The binder covered a patch of the target where two helices and their adjoining loops presented hydrophobic side chains among polar and positively charged ones. The target was a ribosomal protein eL8/eL30/eS12/Gadd45 domain-containing protein from Hydrogenothermaceae, and the design was a 91-residue helical minibinder. Nothing here was measured: every structure and every outcome was computed.

Target sequence: MEKTREIDPLQRKGGRGFYICLDCLNNKQRALKKVELSKEELLNKLEKQIINQIQLGWRSRLVKIGLEDTLMQIKKGKKGIAILAKDFSDRSKRKLFNVFNGKYFYFLTKEKLGKILGKQEVGVLFIPYNRFSLKLENLLNQYLTLKGGNSSCQN

Starting binder: QKERLRALIRKVERAVRAIGDEDFEREFNEIYDLFNRPGADLREVAEELFDLVMDVLETYFDDESFQDAINTLFDALGKLAALLEEFEAAQ

Predicted complex (target, then binder):
Amino acid sequence: MEKTREIDPLQRKGGRGFYICLDCLNNKQRALKKVELSKEELLNKLEKQIINQIQLGWRSRLVKIGLEDTLMQIKKGKKGIAILAKDFSDRSKRKLFNVFNGKYFYFLTKEKLGKILGKQEVGVLFIPYNRFSLKLENLLNQYLTLKGGNSSCQN
Amino acid sequence: QKERLRALIRKVERAVRAIGDEDFEREFNEIYDLFNRPGADLREVAEELFDLVMDVLETYFDDESFQDAINTLFDALGKLAALLEEFEAAQ
Repeated sequence: MEKTREIDPLQRKGGRGFYICLDCLNNKQRALKKVELSKEELLNKLEKQIINQIQLGWRSRLVKIGLEDTLMQIKKGKKGIAILAKDFSDRSKRKLFNVFNGKYFYFLTKEKLGKILGKQEVGVLFIPYNRFSLKLENLLNQYLTLKGGNSSCQN
Repeated sequence: QKERLRALIRKVERAVRAIGDEDFEREFNEIYDLFNRPGADLREVAEELFDLVMDVLETYFDDESFQDAINTLFDALGKLAALLEEFEAAQ
């Protein structure tokens, strides 16, 4: 039997914490786990899961890193989602948005994205649309909604 | 497509067995049974296998004890994604 509990980021249910289906976070249906977590704990778990999936995708060649590789994929006609560092430069954003009209998300800084990918800095990631990108997008939507409301941006 | 999926199933099986996590082995066995049913939905099998590989990698990707199995699973994940794209294009 599967049970799902929605995240309550405004703590409207008395302010004691949040209940979440950990299997739903991992996009599995094997077991329902009910845990009481603070908002900060939930955000940390979601952030770590997103980081892990970015690393898995890069090692599996499902994620492209950097502005030039991203532009190359778009020039080839690939559609997908983009993840932008919060400090991605306005000049680089203009270059990207001249040719990219898909969904995008802000996540981490250039330095932190670089660190998780074994680079000094990474300003943008591109994930061609497939089952992997759908799973990653779902996590990003949950994370950003919990953190502050907006889940994604459309160019 | 069935033969490519069968090859990927065998590749994932070897890696999952090498890791020896009982929960993942059980999940693999369920997927294997699904594949062998008469009239199996190959897209469904590939999706479940993809999800299993993701879950195993999330758990074990940084464990040096299973480096060969993990590298196999990274390769399988990319090939499963490509196979799933082919199934969707054929719809």

Each variant was built on, and compared with, the best design at that point, called the template.

## Variant 1: position 61

Phe61 to Gln gave a gain in predicted affinity. In the binder's loop after helix 3, the phenylalanine had rested against target Asn52 and Leu56. Glutamine instead hydrogen-bonded to the target's Asn52, including its backbone, and to Arg59, while binder Met54 picked up contact with Leu56. An amide probably suited these polar neighbours better than a ring did. The mutation was carried forward.

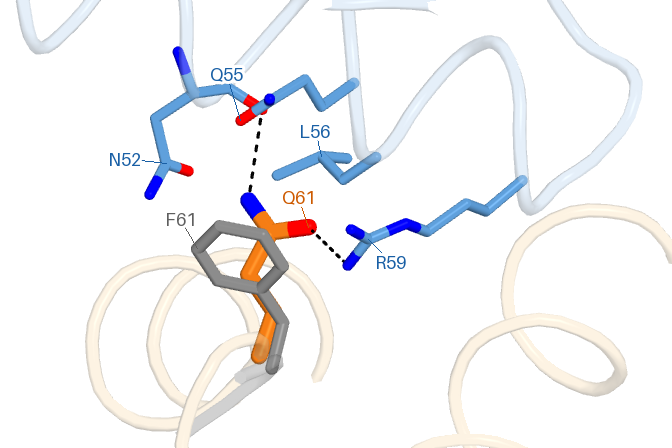
Phe61 to Gln, with the old side chain gray, the new one orange, and target Asn52, Gln55, Leu56 and Arg59 blue. Dashes in these pictures mark polar contacts in a single prediction; only those that persist from model to model count as bonds in the text.

## Variant 2: position 57

The mutation Leu57 to Ile sent predicted affinity sharply down. Both side chains met target Leu56 from helix 3, but the binder shifted, exchanging some polar contacts and losing the contact of its Leu84 with target Arg131. Isoleucine branches close to the backbone and may have fitted this helical site poorly, though the contacts did not explain so large a loss. Leu57 stayed.

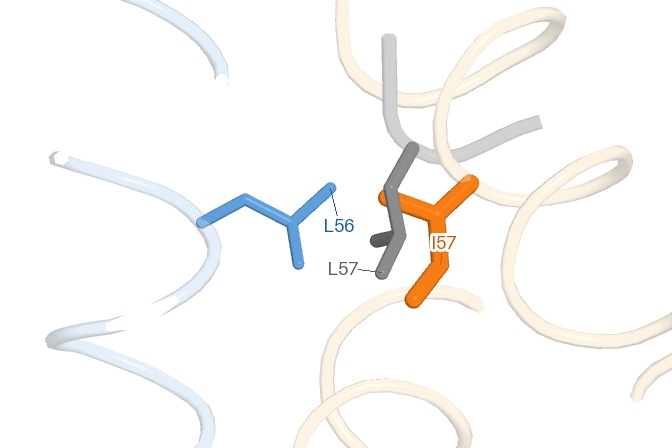
Leu57 to Ile beside target Leu56.

## Variant 3: positions 47, 50 and 77

Predicted affinity after Glu47 to Arg, Phe50 to Ile and Leu77 to Phe was greatly reduced, and the template stood. No reliable pose emerged. Previously, Glu47 had formed a salt bridge with target Arg131, Phe50 had lain against target Arg131, Phe132 and Lys135, and Leu77 on helix 4 had covered target Ser60 and Leu62. Repulsion between arginines was plausible, but no single mutation could be blamed.

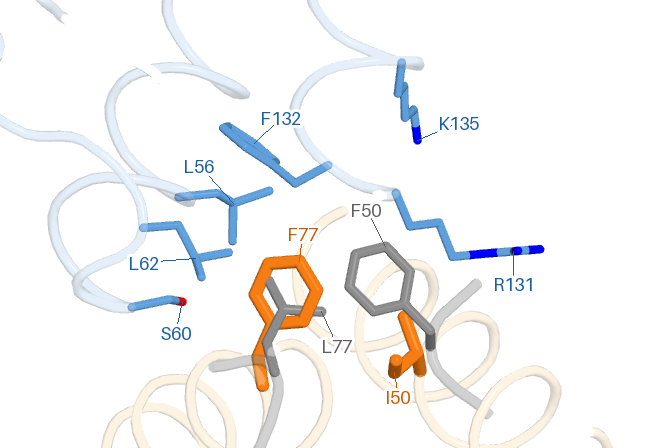
Leu77 to Phe and Phe50 to Ile, with target Ser60, Leu62, Arg131 and Phe132.

## Variant 4: positions 50, 57 and 58

Combining Phe50 to Arg, Leu57 to Ile and Glu58 to Asp brought a large loss of predicted affinity. The binder could not be placed with confidence. These helix 3 mutations put a positive charge where Phe50 had faced basic residues, and shortened the side chain that had hydrogen-bonded to target Gln53. Ile57 had already been costly alone, so their share was uncertain. None was kept.

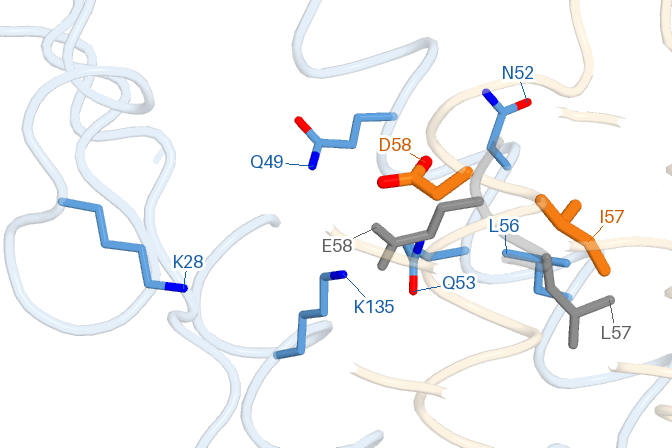
Glu58 to Asp and Leu57 to Ile, with target Asn52, Gln53, Leu56 and Lys135.

## Variant 5: position 74

With Phe74 to Asn, predicted affinity went up. The ring on helix 4 had leaned on target Leu56 and Arg59. Asparagine kept the Arg59 contact and the hydrogen bond from its own backbone to target Ser60, and added a side-chain bond to that serine, a likely source of the gain. Binder Gln61 now reached Leu56. This variant became the template.

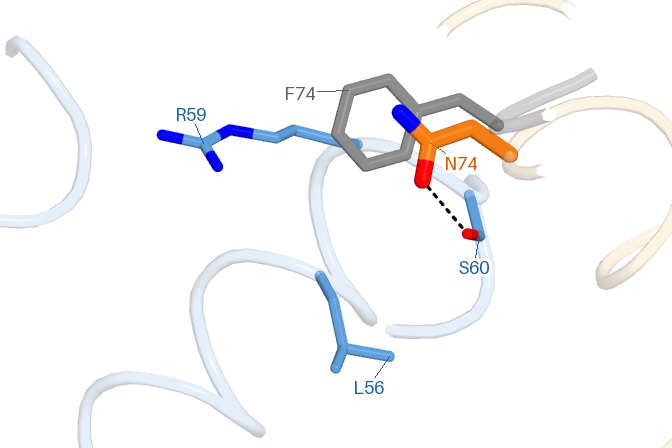
Phe74 to Asn among target Leu56, Arg59 and Ser60.

## Variant 6: position 50

Modelled affinity after Phe50 to Met was essentially unchanged. Methionine touched target Arg131 but gave up Phe132 and Lys135. The binder moved, and new salt bridges, from its Asp55 and Glu58 to target Lys135 and its Glu85 to target Lys78, may have offset the lost contacts. The template kept Phe50.

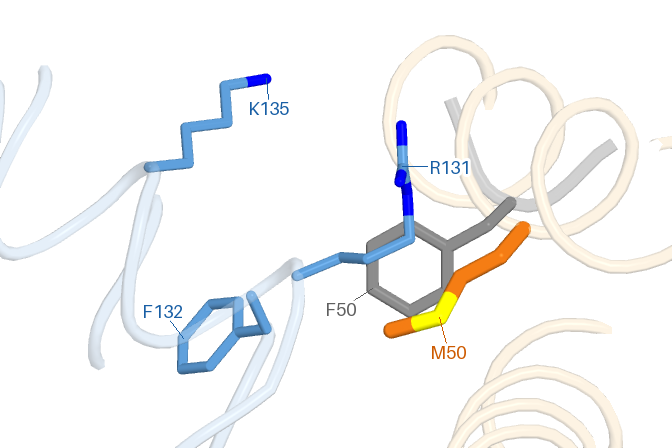
Phe50 to Met beside target Arg131, Phe132 and Lys135.

## Variant 7: positions 27, 47 and 55

The variant with Glu27 to Leu, Glu47 to Phe and Asp55 to Tyr showed a steep loss in predicted affinity. Phe47 still lay against target Arg131 but could not form the salt bridge, and the pose changed. Position 27 on helix 2 had no stable contact before or after, and position 55 went from grazing target Asn26 to grazing Arg12. Removing so much negative charge opposite a basic surface may have hurt. The variant was dropped.

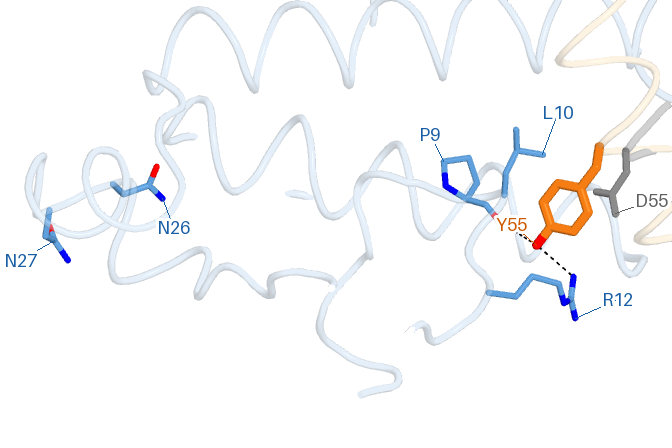
Asp55 to Tyr, with target Arg12, Asn26 and Asn27.

## Variant 8: position 55

The mutation Asp55 to Glu left predicted affinity flat and was not adopted. Aspartate had only brushed target Asn26, and glutamate, with the same charge, found no lasting partner. Elsewhere, binder Asp75 gained a salt bridge to target Arg61, while binder Phe50 lost touch with target Lys135.

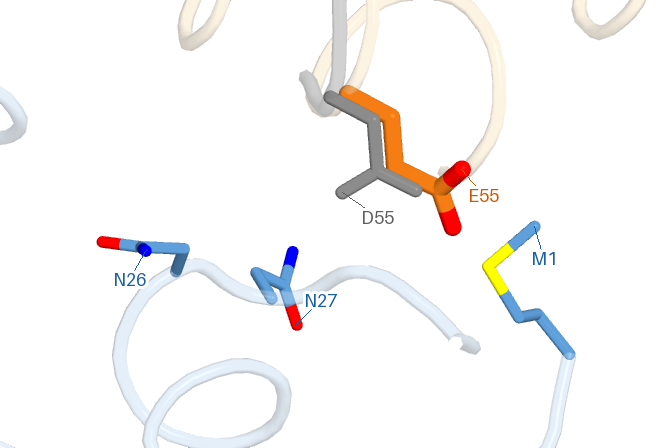
Asp55 to Glu, with target Met1, Asn26 and Asn27.

## Variant 9: position 58

Computed affinity after Glu58 to Leu was about the same. Hydrogen bonds to target Asn52 and Gln53 gave way to packing against Asn52 and Leu56. The binder shifted, and its Gln61 and Asn74 lost some contacts, so the new hydrophobic packing may only have paid for what it displaced. Glu58 remained.

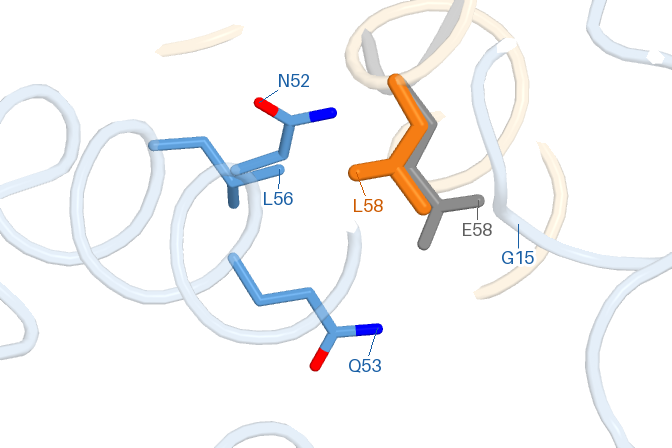
Glu58 to Leu, with the old binder overlaid on the new pose near target Asn52, Gln53 and Leu56.

## Variant 10: positions 58, 78 and 81

Glu58 to Met, Gly78 to Asn and Ala81 to Tyr together produced a loss of predicted affinity. Met58 traded hydrogen bonds for packing along target Gln49, Asn52, Gln53 and Leu56. On helix 4, where the small residues had hardly reached the target, Asn78 bonded to target Ser60 and Arg61, and Tyr81 to target Asn130. Binder Gln61 and Phe50 lost contacts, however, which perhaps outweighed these additions. The template was retained.

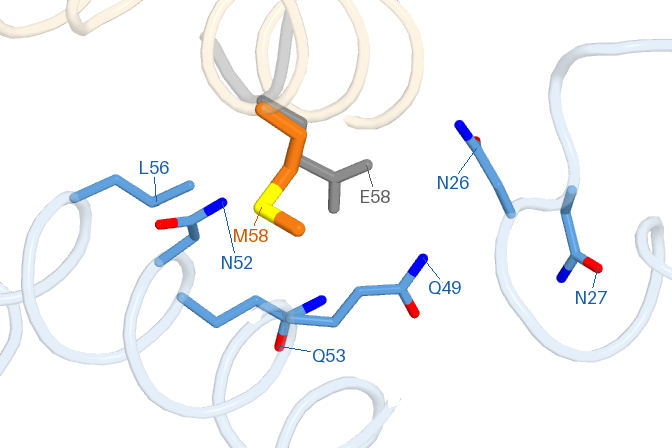
Glu58 to Met beside target Gln49, Asn52, Gln53 and Leu56.

## Variant 11: positions 34, 62 and 74

The mutations Leu34 to Gln, Asp62 to Phe and Asn74 to His moved predicted affinity up. Position 34 on helix 2 made no stable contact either way. In the loop, Phe62 replaced a salt bridge to target Arg59 with packing against target Asn52 and Gln55. His74 kept the bonds to target Ser60, added one to Arg59 and reached Leu56. As the pose shifted, binder Asn71 also bonded to Arg59, and binder Glu58 replaced Asp51 as the partner of target Lys135. This variant alone could not apportion the credit, and all three mutations entered the template.

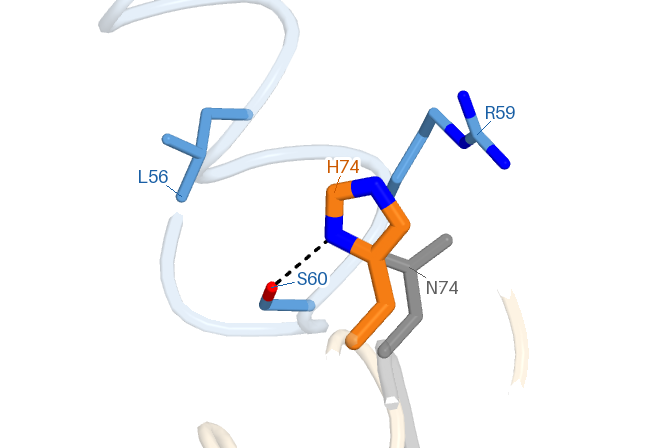
Asn74 to His among target Leu56, Arg59 and Ser60.

## Variant 12: positions 47, 64 and 71

Expected affinity after Glu47 to Asn, Glu64 to Pro and Asn71 to Asp was little changed. Asn47 stayed against target Arg131 without the salt bridge, while Asp71 on helix 4 turned a hydrogen bond with target Arg59 into a salt bridge. These effects may have cancelled, or both been small. Loop position 64 had no persistent contact. Nothing was carried forward.

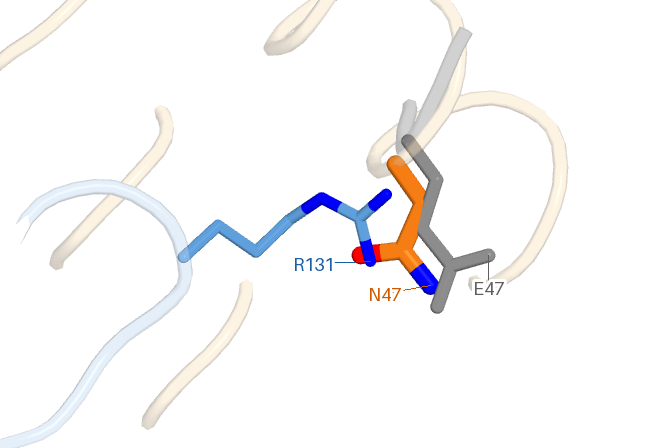
Glu47 to Asn beside target Arg131.

## Variant 13: position 74

His74 to Glu led to a loss in predicted affinity. Glutamate formed a salt bridge with target Arg59 but surrendered the side-chain bond to Ser60 and the contact with Leu56. Binder Met54, Gln61 and Asn71 also lost interactions. Charge pairing apparently could not replace the fit of histidine, which stayed.

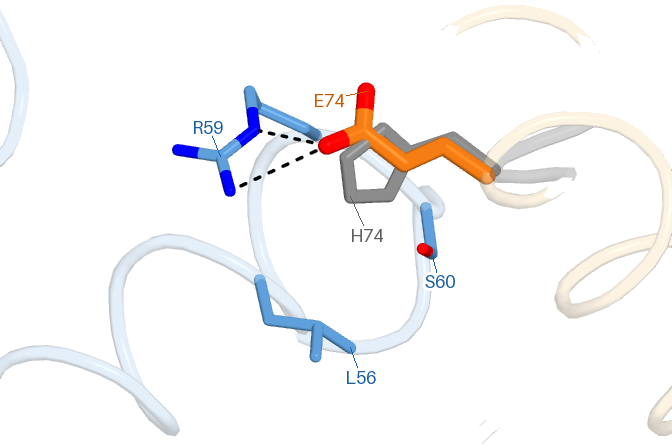
His74 to Glu among target Leu56, Arg59 and Ser60.

## Variant 14: positions 13, 47 and 50

With Glu13 to Arg, Glu47 to Asn and Phe50 to Met, predicted affinity stayed roughly level. Position 13 on helix 1 had no steady partner. Asn47 lost the salt bridge to target Arg131, and Met50 lost contact with target Phe132. Both still touched Arg131, and binder Asp51 and Met54 joined them there, possibly compensating. The template did not change.

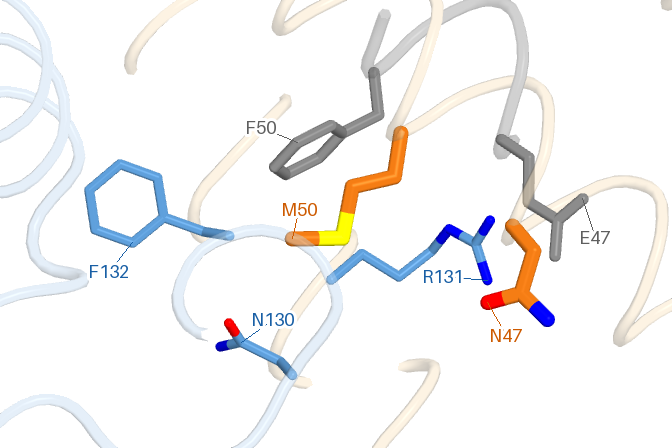
Phe50 to Met and Glu47 to Asn, with target Asn130, Arg131 and Phe132.

## Variant 15: position 74

Predicted affinity after His74 to Asn was reduced. Asparagine preserved the bonds to target Ser60 but lacked histidine's contact with Leu56 and hydrogen bond to Arg59, and binder Asn71 also let go of that arginine. This reversal isolated position 74, indicating that histidine itself contributed alongside Gln34 and Phe62. His74 was kept.

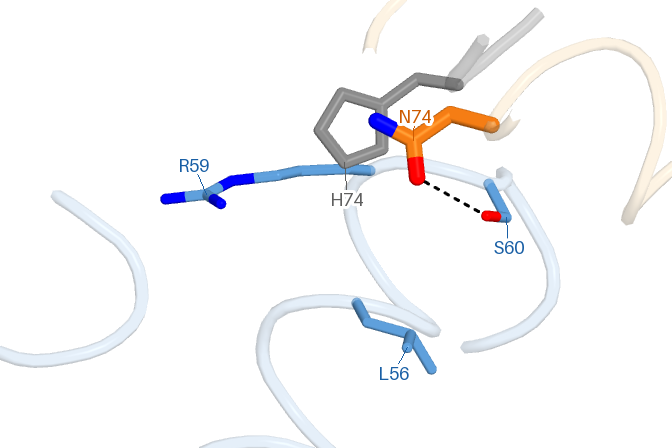
His74 to Asn among target Leu56, Arg59 and Ser60.

## The resulting design

Variant 11 was the best overall, with predicted binding far better than that of the starting design. Its net mutations were Leu34 to Gln, Phe61 to Gln, Asp62 to Phe and Phe74 to His.

Final binder: QKERLRALIRKVERAVRAIGDEDFEREFNEIYDQFNRPGADLREVAEELFDLVMDVLETYQFDESFQDAINTLHDALGKLAALLEEFEAAQ

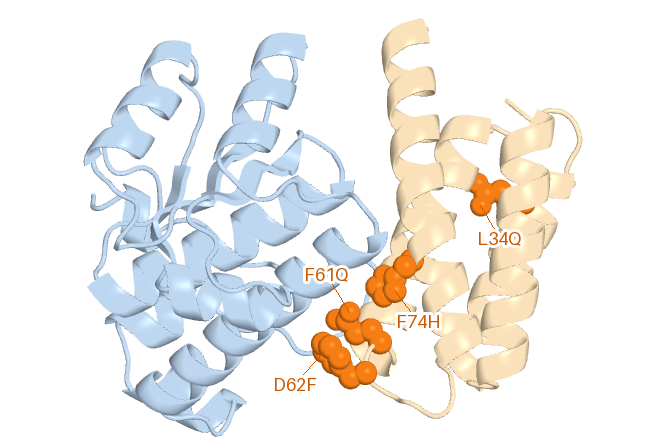
The final complex, with the target pale blue, the binder pale orange and side chains that differ from the start as orange spheres.

## What the predictions favored

Along the target's Asn52 to Ser60 stretch, the predictions favored side chains that could both pack and hydrogen-bond. Glutamine was preferred to phenylalanine at binder position 61. At 74, the preferred residues bonded to target Ser60 through their side chains, and histidine did best, also engaging Leu56 and Arg59. Phe62 added packing nearby, although it was never tested alone.

Binder Phe50, Met54, Leu57 and Leu77 supplied hydrophobic cover for target Leu56, Leu62 and Phe132. Around them, acidic binder residues met the target's positive charges: Glu47 and Asp51 at Arg131, Glu58 at Lys135, Asp75 at Arg61 and Glu85 at Lys78. In the binder, methionine at 50, glutamate at 55 and leucine at 58 were tolerated without benefit, as was asparagine at 47 in combinations.

The predictions disfavored isoleucine at binder position 57 and glutamate at 74. On the weaker evidence of combined mutations, they also argued against placing arginine opposite target Arg131, removing several acidic residues at once, or enlarging binder positions 78 and 81 alongside Met58.